# A minibinder for a bacterial class I SAM-dependent methyltransferase

The target is a bacterial class I SAM-dependent methyltransferase, or possibly one domain of it.

Target sequence: MESEIKNHYNSDHLTQNIKAALIKAGKDLSNLELKDLSPIDQIHTGGARSSIELFKKLNISSDALVPDTLFLDAGCGIGGSTRLLARQFKCRVIGVDLADKFIEAATFLTQCTHLETLASFQQGSILELPFENNTFDAVLCQHILMNIEDKVAAAKEFFRVLKPGGKVLLHEIAKGENDPLLLPVPWADKSSISFLESWNIMSHIFKEHGFGIESFSDQTSGAIAGWEKFNALSKKRPPRPNALGLGIIFGSDAESFGKNMYTNFKKNVICLVEAVLKKSYNK

Starting binder sequence: GDDDDDEDDLEFLLDMMEFMQMMHQQMLRRMVLLEEREDRLRRRRGRRGRRDERRLEAATRRYEEILEELAEAMAELEEEYEEAEKKQ

Predicted structure:
């Protein structure tokens, strides 16, 4: 009775599932490569390449990477981007996430890949970061703000924990010109937990809290073209039984999310933005 | 075709992988939040009744199924990317 209840409601359910998947794949948990984790953290070869190019936009003068360079991965999940950034640029990265189960899994996976001297993880809220003032050279913020109503609190905390001249890399879904948001979407099954904001308002909030806009790019047309190209390629191939081709996936709840994301982009309800912000000196 | 077409195909596959990666991360976050809410309900035993607990358990299983589907789709996208890369 107790062990059955404990297994069913175990707070380590995520980490147990990850361990089981790795063991089933014949992996040595004491010595993994990052590529072994792609089925778990979804950092595949193509996605890793794109993420590296995104991180290069920070343009921090640490190309000759020194051990004291310190990045914050705000909303790190199970640590995929944290480990990738640490490995690729040989810099120290701290991941923070509100979910204890994510921190536990991220720590486990990072130990498995022997990156614990560069990548570490801590539970916390981006609305009240558990770090001192002027700690980080950069903050990475990817796909977190869509669930954060208090953008002002987040901007204040990013400013506080960044060193003077430090930067924020934003890679976010923003509100487009039209309404309503077609639900469900990956971050929300109801409107009460979706907090999209336009880039104009988000940039104003950050500017009011000490940031300048170093660069901005609207990636929406590329996202739409990517969906359309992939849909065209998928139609040329017959669906496979029990395989997750997009036709089979989009016959489930995952299909609803994909169709809704495309529709929301196409109708200008959402957009995909990239921006580099810089902490101004004493503003 | 055109050499530019092959490079465009790889770029679009990379864009799609980024979207599927984002979707997977967000769905995983949703599942973890449901499990934490389920844990809180267990600690308050008898307050909400078994109907609320069963609803959370069903939602958690549903998200687990979606995550498996997304992971398989990501694996297929990786295979398509590798095949397209070899044609160059």

All structures and binding outcomes here are computational predictions, and none has been measured in the laboratory.

## Charged side chains on the binder's helices

Step 1 makes the substitution E69L in helix 2 of the binder, and it is predicted to impair binding. In the parent, meaning the best design so far, E69 only grazes target L244 and I249. Leucine might seem a natural partner for these aliphatic residues, but the variant cannot be placed reliably on the target, so no new contacts explain the result. The starting design remains the parent.

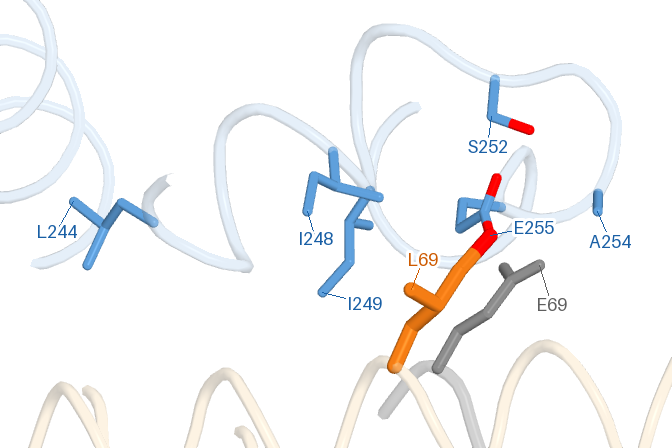
E69L beside target L244, I249 and A254, with the old side chain in gray, the new one in orange and target residues in blue. Only one of the repeated predictions is pictured each time, with dashes for its possible hydrogen bonds; the text goes by what most predictions agree on, which may be fewer bonds.

Step 2 combines R29L in helix 1 with E80Y in helix 2, and the pair is expected to reduce affinity greatly. In the parent, R29 forms a salt bridge with target D97 and lies against target F102, while E80 pairs with target R237. Neither replacement can make a salt bridge, and the variant has no dependable binding position. The lost charge pairs are a plausible cause, though the share of each is unknown. Both substitutions are dropped.

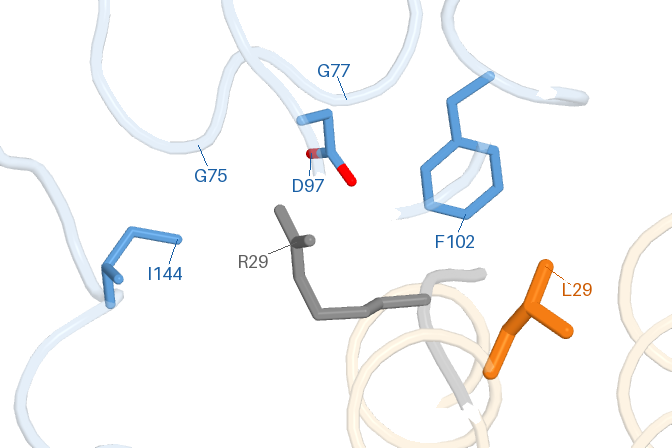
R29L among target G75, D97, F102 and I144.

With R30Y in helix 1, step 3 is predicted to destabilize the complex. The parent's arginine rests on target W187 and forms a salt bridge with target D189. Tyrosine could pack against an indole ring but cannot complement the aspartate's charge. This may matter, although the variant's placement is too uncertain to tell. R30 stays.

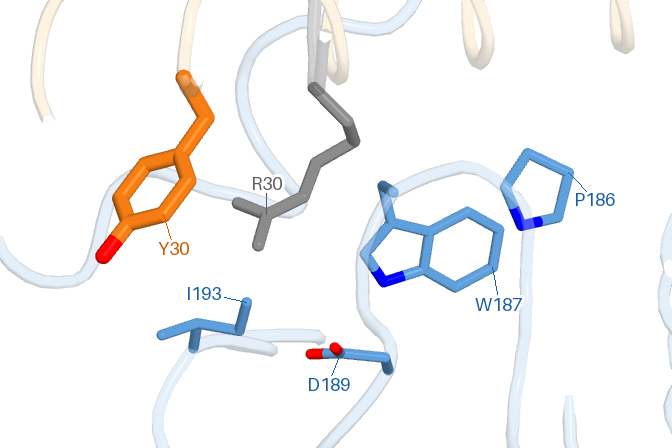
R30Y, overlaid on the parent's pose, near target P186, W187, D189 and I193.

## Helix 1 at target P186 and R49

Step 4 introduces M27A, and the variant is predicted to bind much more tightly. The methionine packs against target P186 and F257, which alanine only just reaches. Binder M23, one turn away, now packs on target F257. Farther off, target R49 gains a salt bridge with binder E11, while losing its hydrogen bond with binder Y81 and its salt bridge with binder E85. One inference is that M27 crowds this patch and that a small side chain lets the helix seat better. M27A is carried forward.

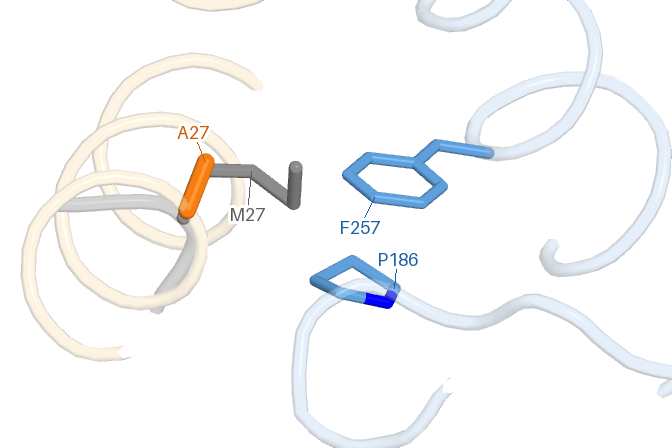
M27A facing target P186 and F257.

In step 5, D15N is inferior to the new parent by the score. The binder's aspartate forms a salt bridge with target R49, whereas asparagine lies against target G222. The bridge from binder E11 to target R49 also disappears, and binder E18 trades packing on target S50 for contact with target H171. Since asparagine is nearly the same size as aspartate, the missing charge is the likeliest explanation. D15 is retained.

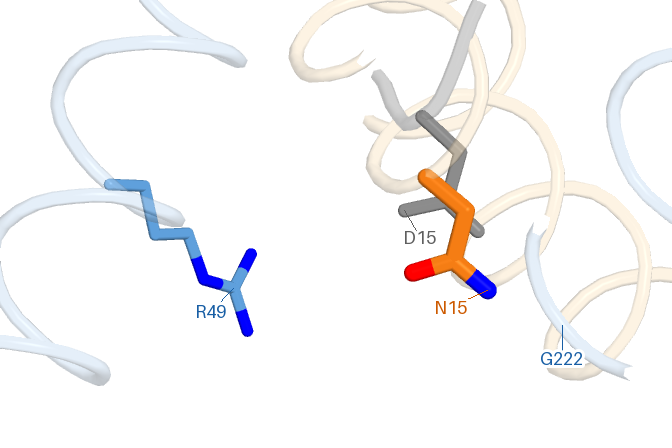
D15N with target R49 and G222.

## Helix 2 near target L244

Step 6, A73M, leaves predicted binding about the same. Alanine makes only glancing contact with target L244, while the longer methionine reaches the rings of target W227 and F230. Methionine generally suits aromatic surfaces, so the contacts do not explain why the added packing brings no benefit. The parent keeps A73.

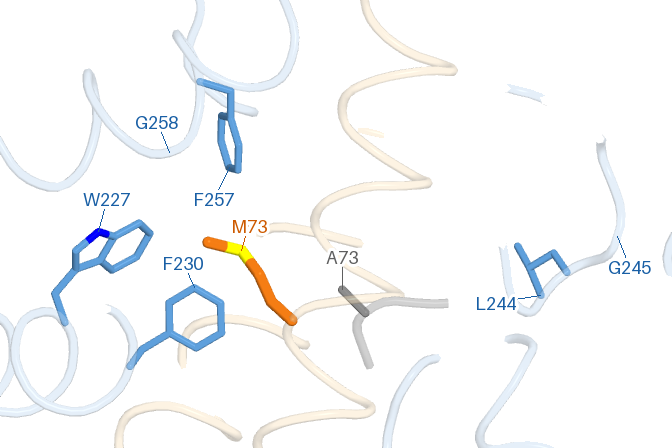
A73M near target W227, F230 and L244.

Step 7 makes E69Q, and expected affinity is essentially unchanged. In the current parent, E69 packs on target L244 and A254, while glutamine merely brushes target I248, I249 and A254. The negative charge therefore appears dispensable. The contrast with leucine suggests a preference for a polar side chain here, though step 1 had a different parent. E69Q is not adopted.

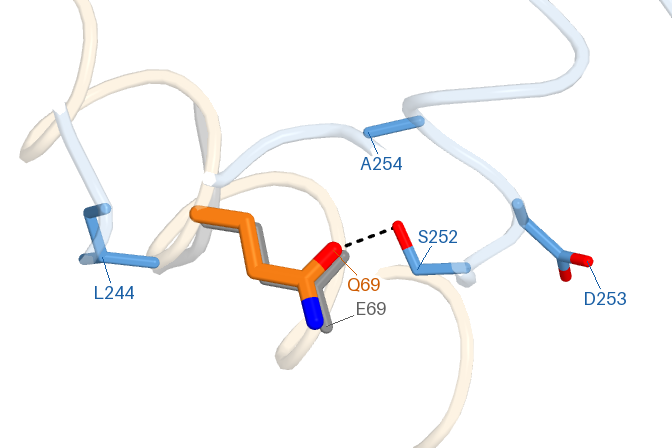
E69Q alongside target L244, S252, D253 and A254.

## The patches around target H143, T45 and L98

Step 8 pairs Q26I in helix 1 with E78Q in helix 2, and together they are predicted to stabilize the complex. Binder Q26 hydrogen-bonds to the backbone of target H143 and packs on target P186 and W187. Isoleucine gives up that bond, keeps the packing and extends it to target H143 and M146, a largely nonpolar setting that should suit a branched hydrocarbon.

At binder position 78, glutamine preserves the hydrogen bonds to target T45 but loses the contacts with target H44. Binder M22 also gains packing on target I173 and F265. Neither substitution is tested alone, so the credit cannot be divided, and both enter the parent.

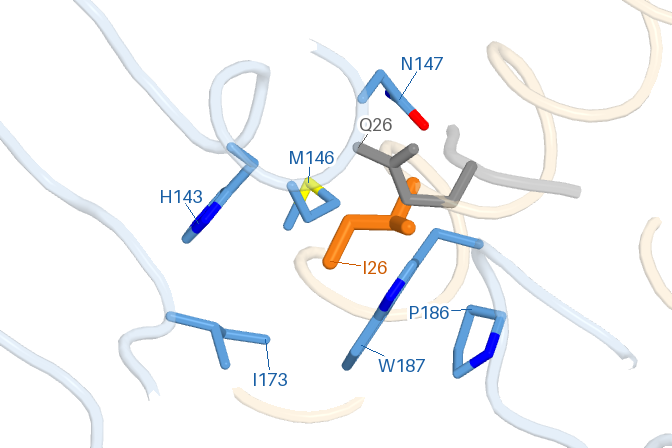
Q26I among target H143, M146, P186 and W187.

Step 9 places E36M farther along helix 1 and is expected to enhance affinity. The glutamate lies against target A99 without a salt bridge, whereas methionine packs on target L98. Nearby, binder V32 takes up contact with target A99, and binder L33 meets target N147. A flexible nonpolar chain probably fits this surface better than a carboxylate, even though some contacts are lost, including the salt bridge from binder D39 to target K101. E36M joins the parent.

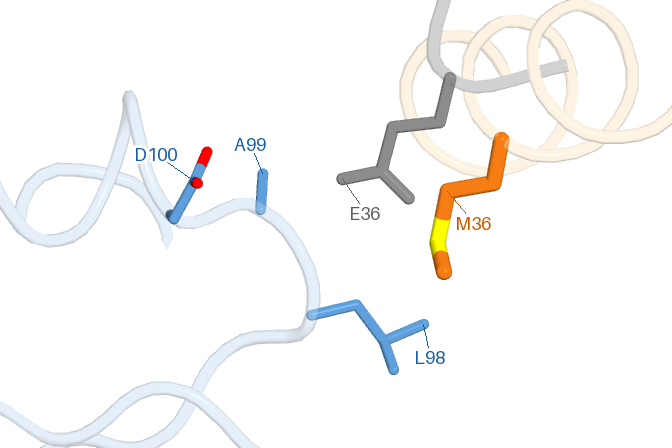
E36M next to target L98, A99 and D100.

## Helix 1 along target R49, Q142 and W187

The variant in step 10 carries D15T and is predicted to bind more weakly. In this parent, D15 forms salt bridges with both target R49 and K229. Threonine makes neither and only skims target G222 and G226, while packing shifts around binder M16, M17 and M22. Taken with D15N, this points to a need for negative charge between the target's basic side chains. The parent stands.

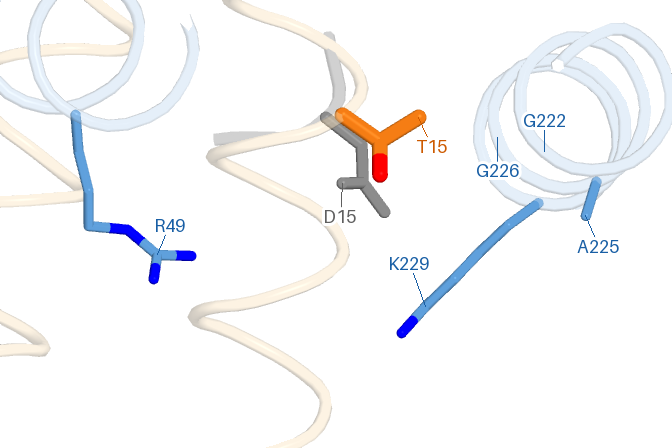
D15T with target R49, G222, G226 and K229.

Step 11 combines D15T with Q25A, also in helix 1, and is predicted to impair binding. Threonine now packs on target G226, but the salt bridges are again absent. Binder Q25 hydrogen-bonds to the backbone of target Q142, while alanine keeps no consistent contact. Because D15T is already unfavorable alone, this pair says little about position 25. Neither substitution is kept.

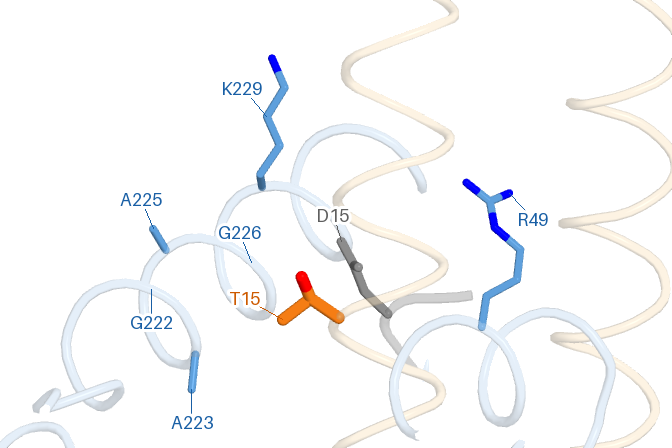
D15T in the double variant, near target R49, G226 and K229.

Q25A by itself, in step 12, is expected to reduce affinity. Alanine touches target Q42 but cannot replace the hydrogen bond to the backbone of target Q142. Binder L14 and M17 also lose their packing on target T45. The cost may come from removing a polar group or from this wider adjustment along the helix. Q25 remains.

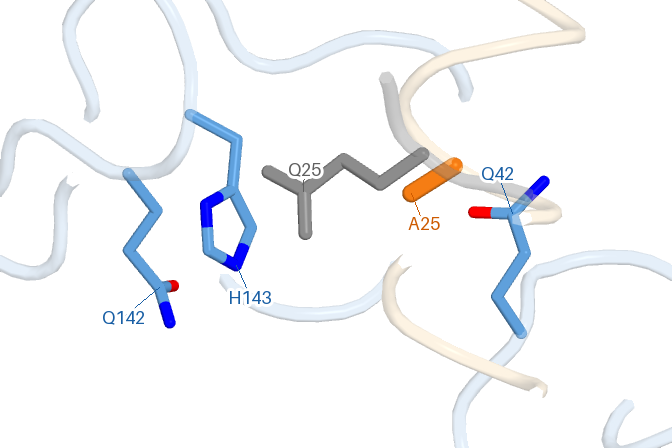
Q25A beside target Q42, Q142 and H143.

Step 13 makes Q25S and E35L, both in helix 1, and the result is far inferior by the score. In the parent, Q25 bonds to the backbone of target Q142, while E35 rests on target N10 and forms a salt bridge with target K101. Serine has less reach than glutamine, and leucine offers the lysine no charge. No trustworthy arrangement of the complex emerges, so the new contacts are unknown, and the pair is discarded.

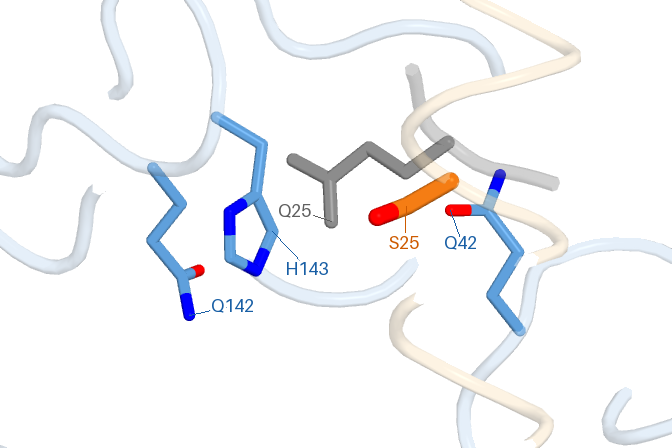
Q25S in the double variant, with target Q42, Q142 and H143.

In step 14, R30Y returns together with I66A in helix 2, and the combination is predicted to destabilize the complex severely. Binder R30 now only packs on target W187. Tyrosine keeps that contact, adds target A188 and I193, and hydrogen-bonds to target D189. Meanwhile, binder I66 covers target D253, A254 and F257, of which alanine retains only F257.

The binder also shifts, and its F12, L14 and M16 lose packing on target L244, T45 and G226, respectively. Richer contacts at one site can thus accompany a poorer overall fit. R30Y was unfavorable in an earlier parent, and I66A is never tested alone, so either may contribute. Both are dropped.

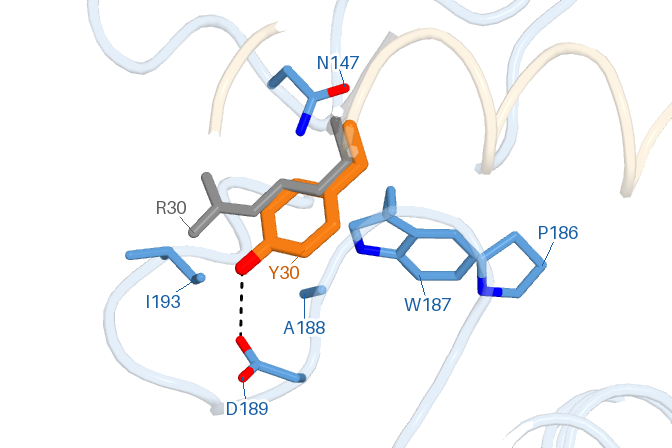
R30Y among target W187, A188, D189 and I193.

Step 15 tests Q25S alone, and it is about level with the parent by the score. Serine loses the bond to target Q142 and only lightly meets target H143, while binder E35 gains a hydrogen bond to the backbone of target S11. The glutamine's bond is therefore probably not essential, and serine's hydroxyl or the new contact may supply what alanine lacks. This also suggests that E35L, alone or in concert with serine, causes the large decline in step 13. The parent is unchanged.

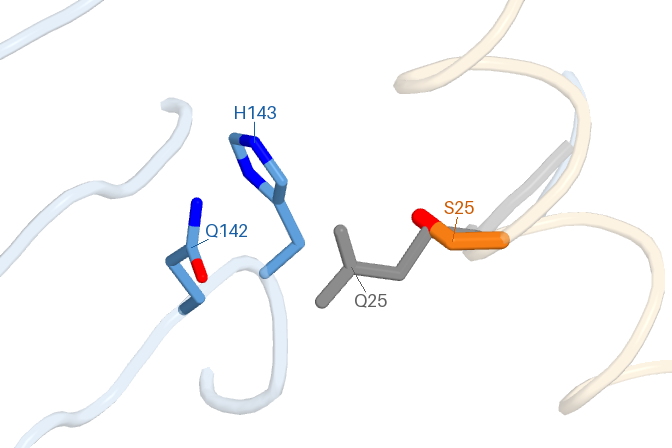
Q25S near target Q142 and H143.

## The interface as a whole

The best design is the one from step 9, carrying Q26I, M27A, E36M and E78Q. It is predicted to bind far more tightly than the starting design, and its interface is modelled with confidence.

Final binder sequence: GDDDDDEDDLEFLLDMMEFMQMMHQIALRRMVLLEMREDRLRRRRGRRGRRDERRLEAATRRYEEILEELAEAMAELQEEYEEAEKKQ

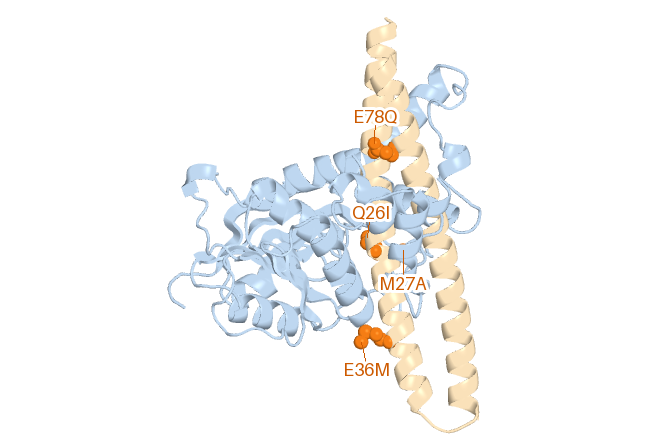
The final complex, with the target in pale blue, the binder in pale orange and the side chains of Q26I, M27A, E36M and E78Q as orange spheres.

The predictions favor a binder with a nonpolar core on helix 1, where F19, M22, M23 and I26 cover a target surface that includes H143, P186, W187, W227, F257 and F265. They prefer a small side chain at binder position 27 and a flexible hydrophobic one at 36, against target L98. Helix 2 adds I66 against target A254 and F257, and Q78 bonded to target T45. The support for I26 and Q78 applies to them as a pair.

Around this core, the predictions favor complementary charges, most clearly an acid at binder position 15 between target R49 and K229. Less direct evidence supports keeping binder R29 opposite target D97 and binder E35 opposite target K101. On the binder, position 25 accepts glutamine or serine, position 69 accepts glutamate or glutamine, and methionine at 73 adds nothing evident. The changes to avoid are neutral residues at 15, alanine at 25, tyrosine at 30, leucine at 69 and, more tentatively, hydrophobic replacements for side chains that form salt bridges.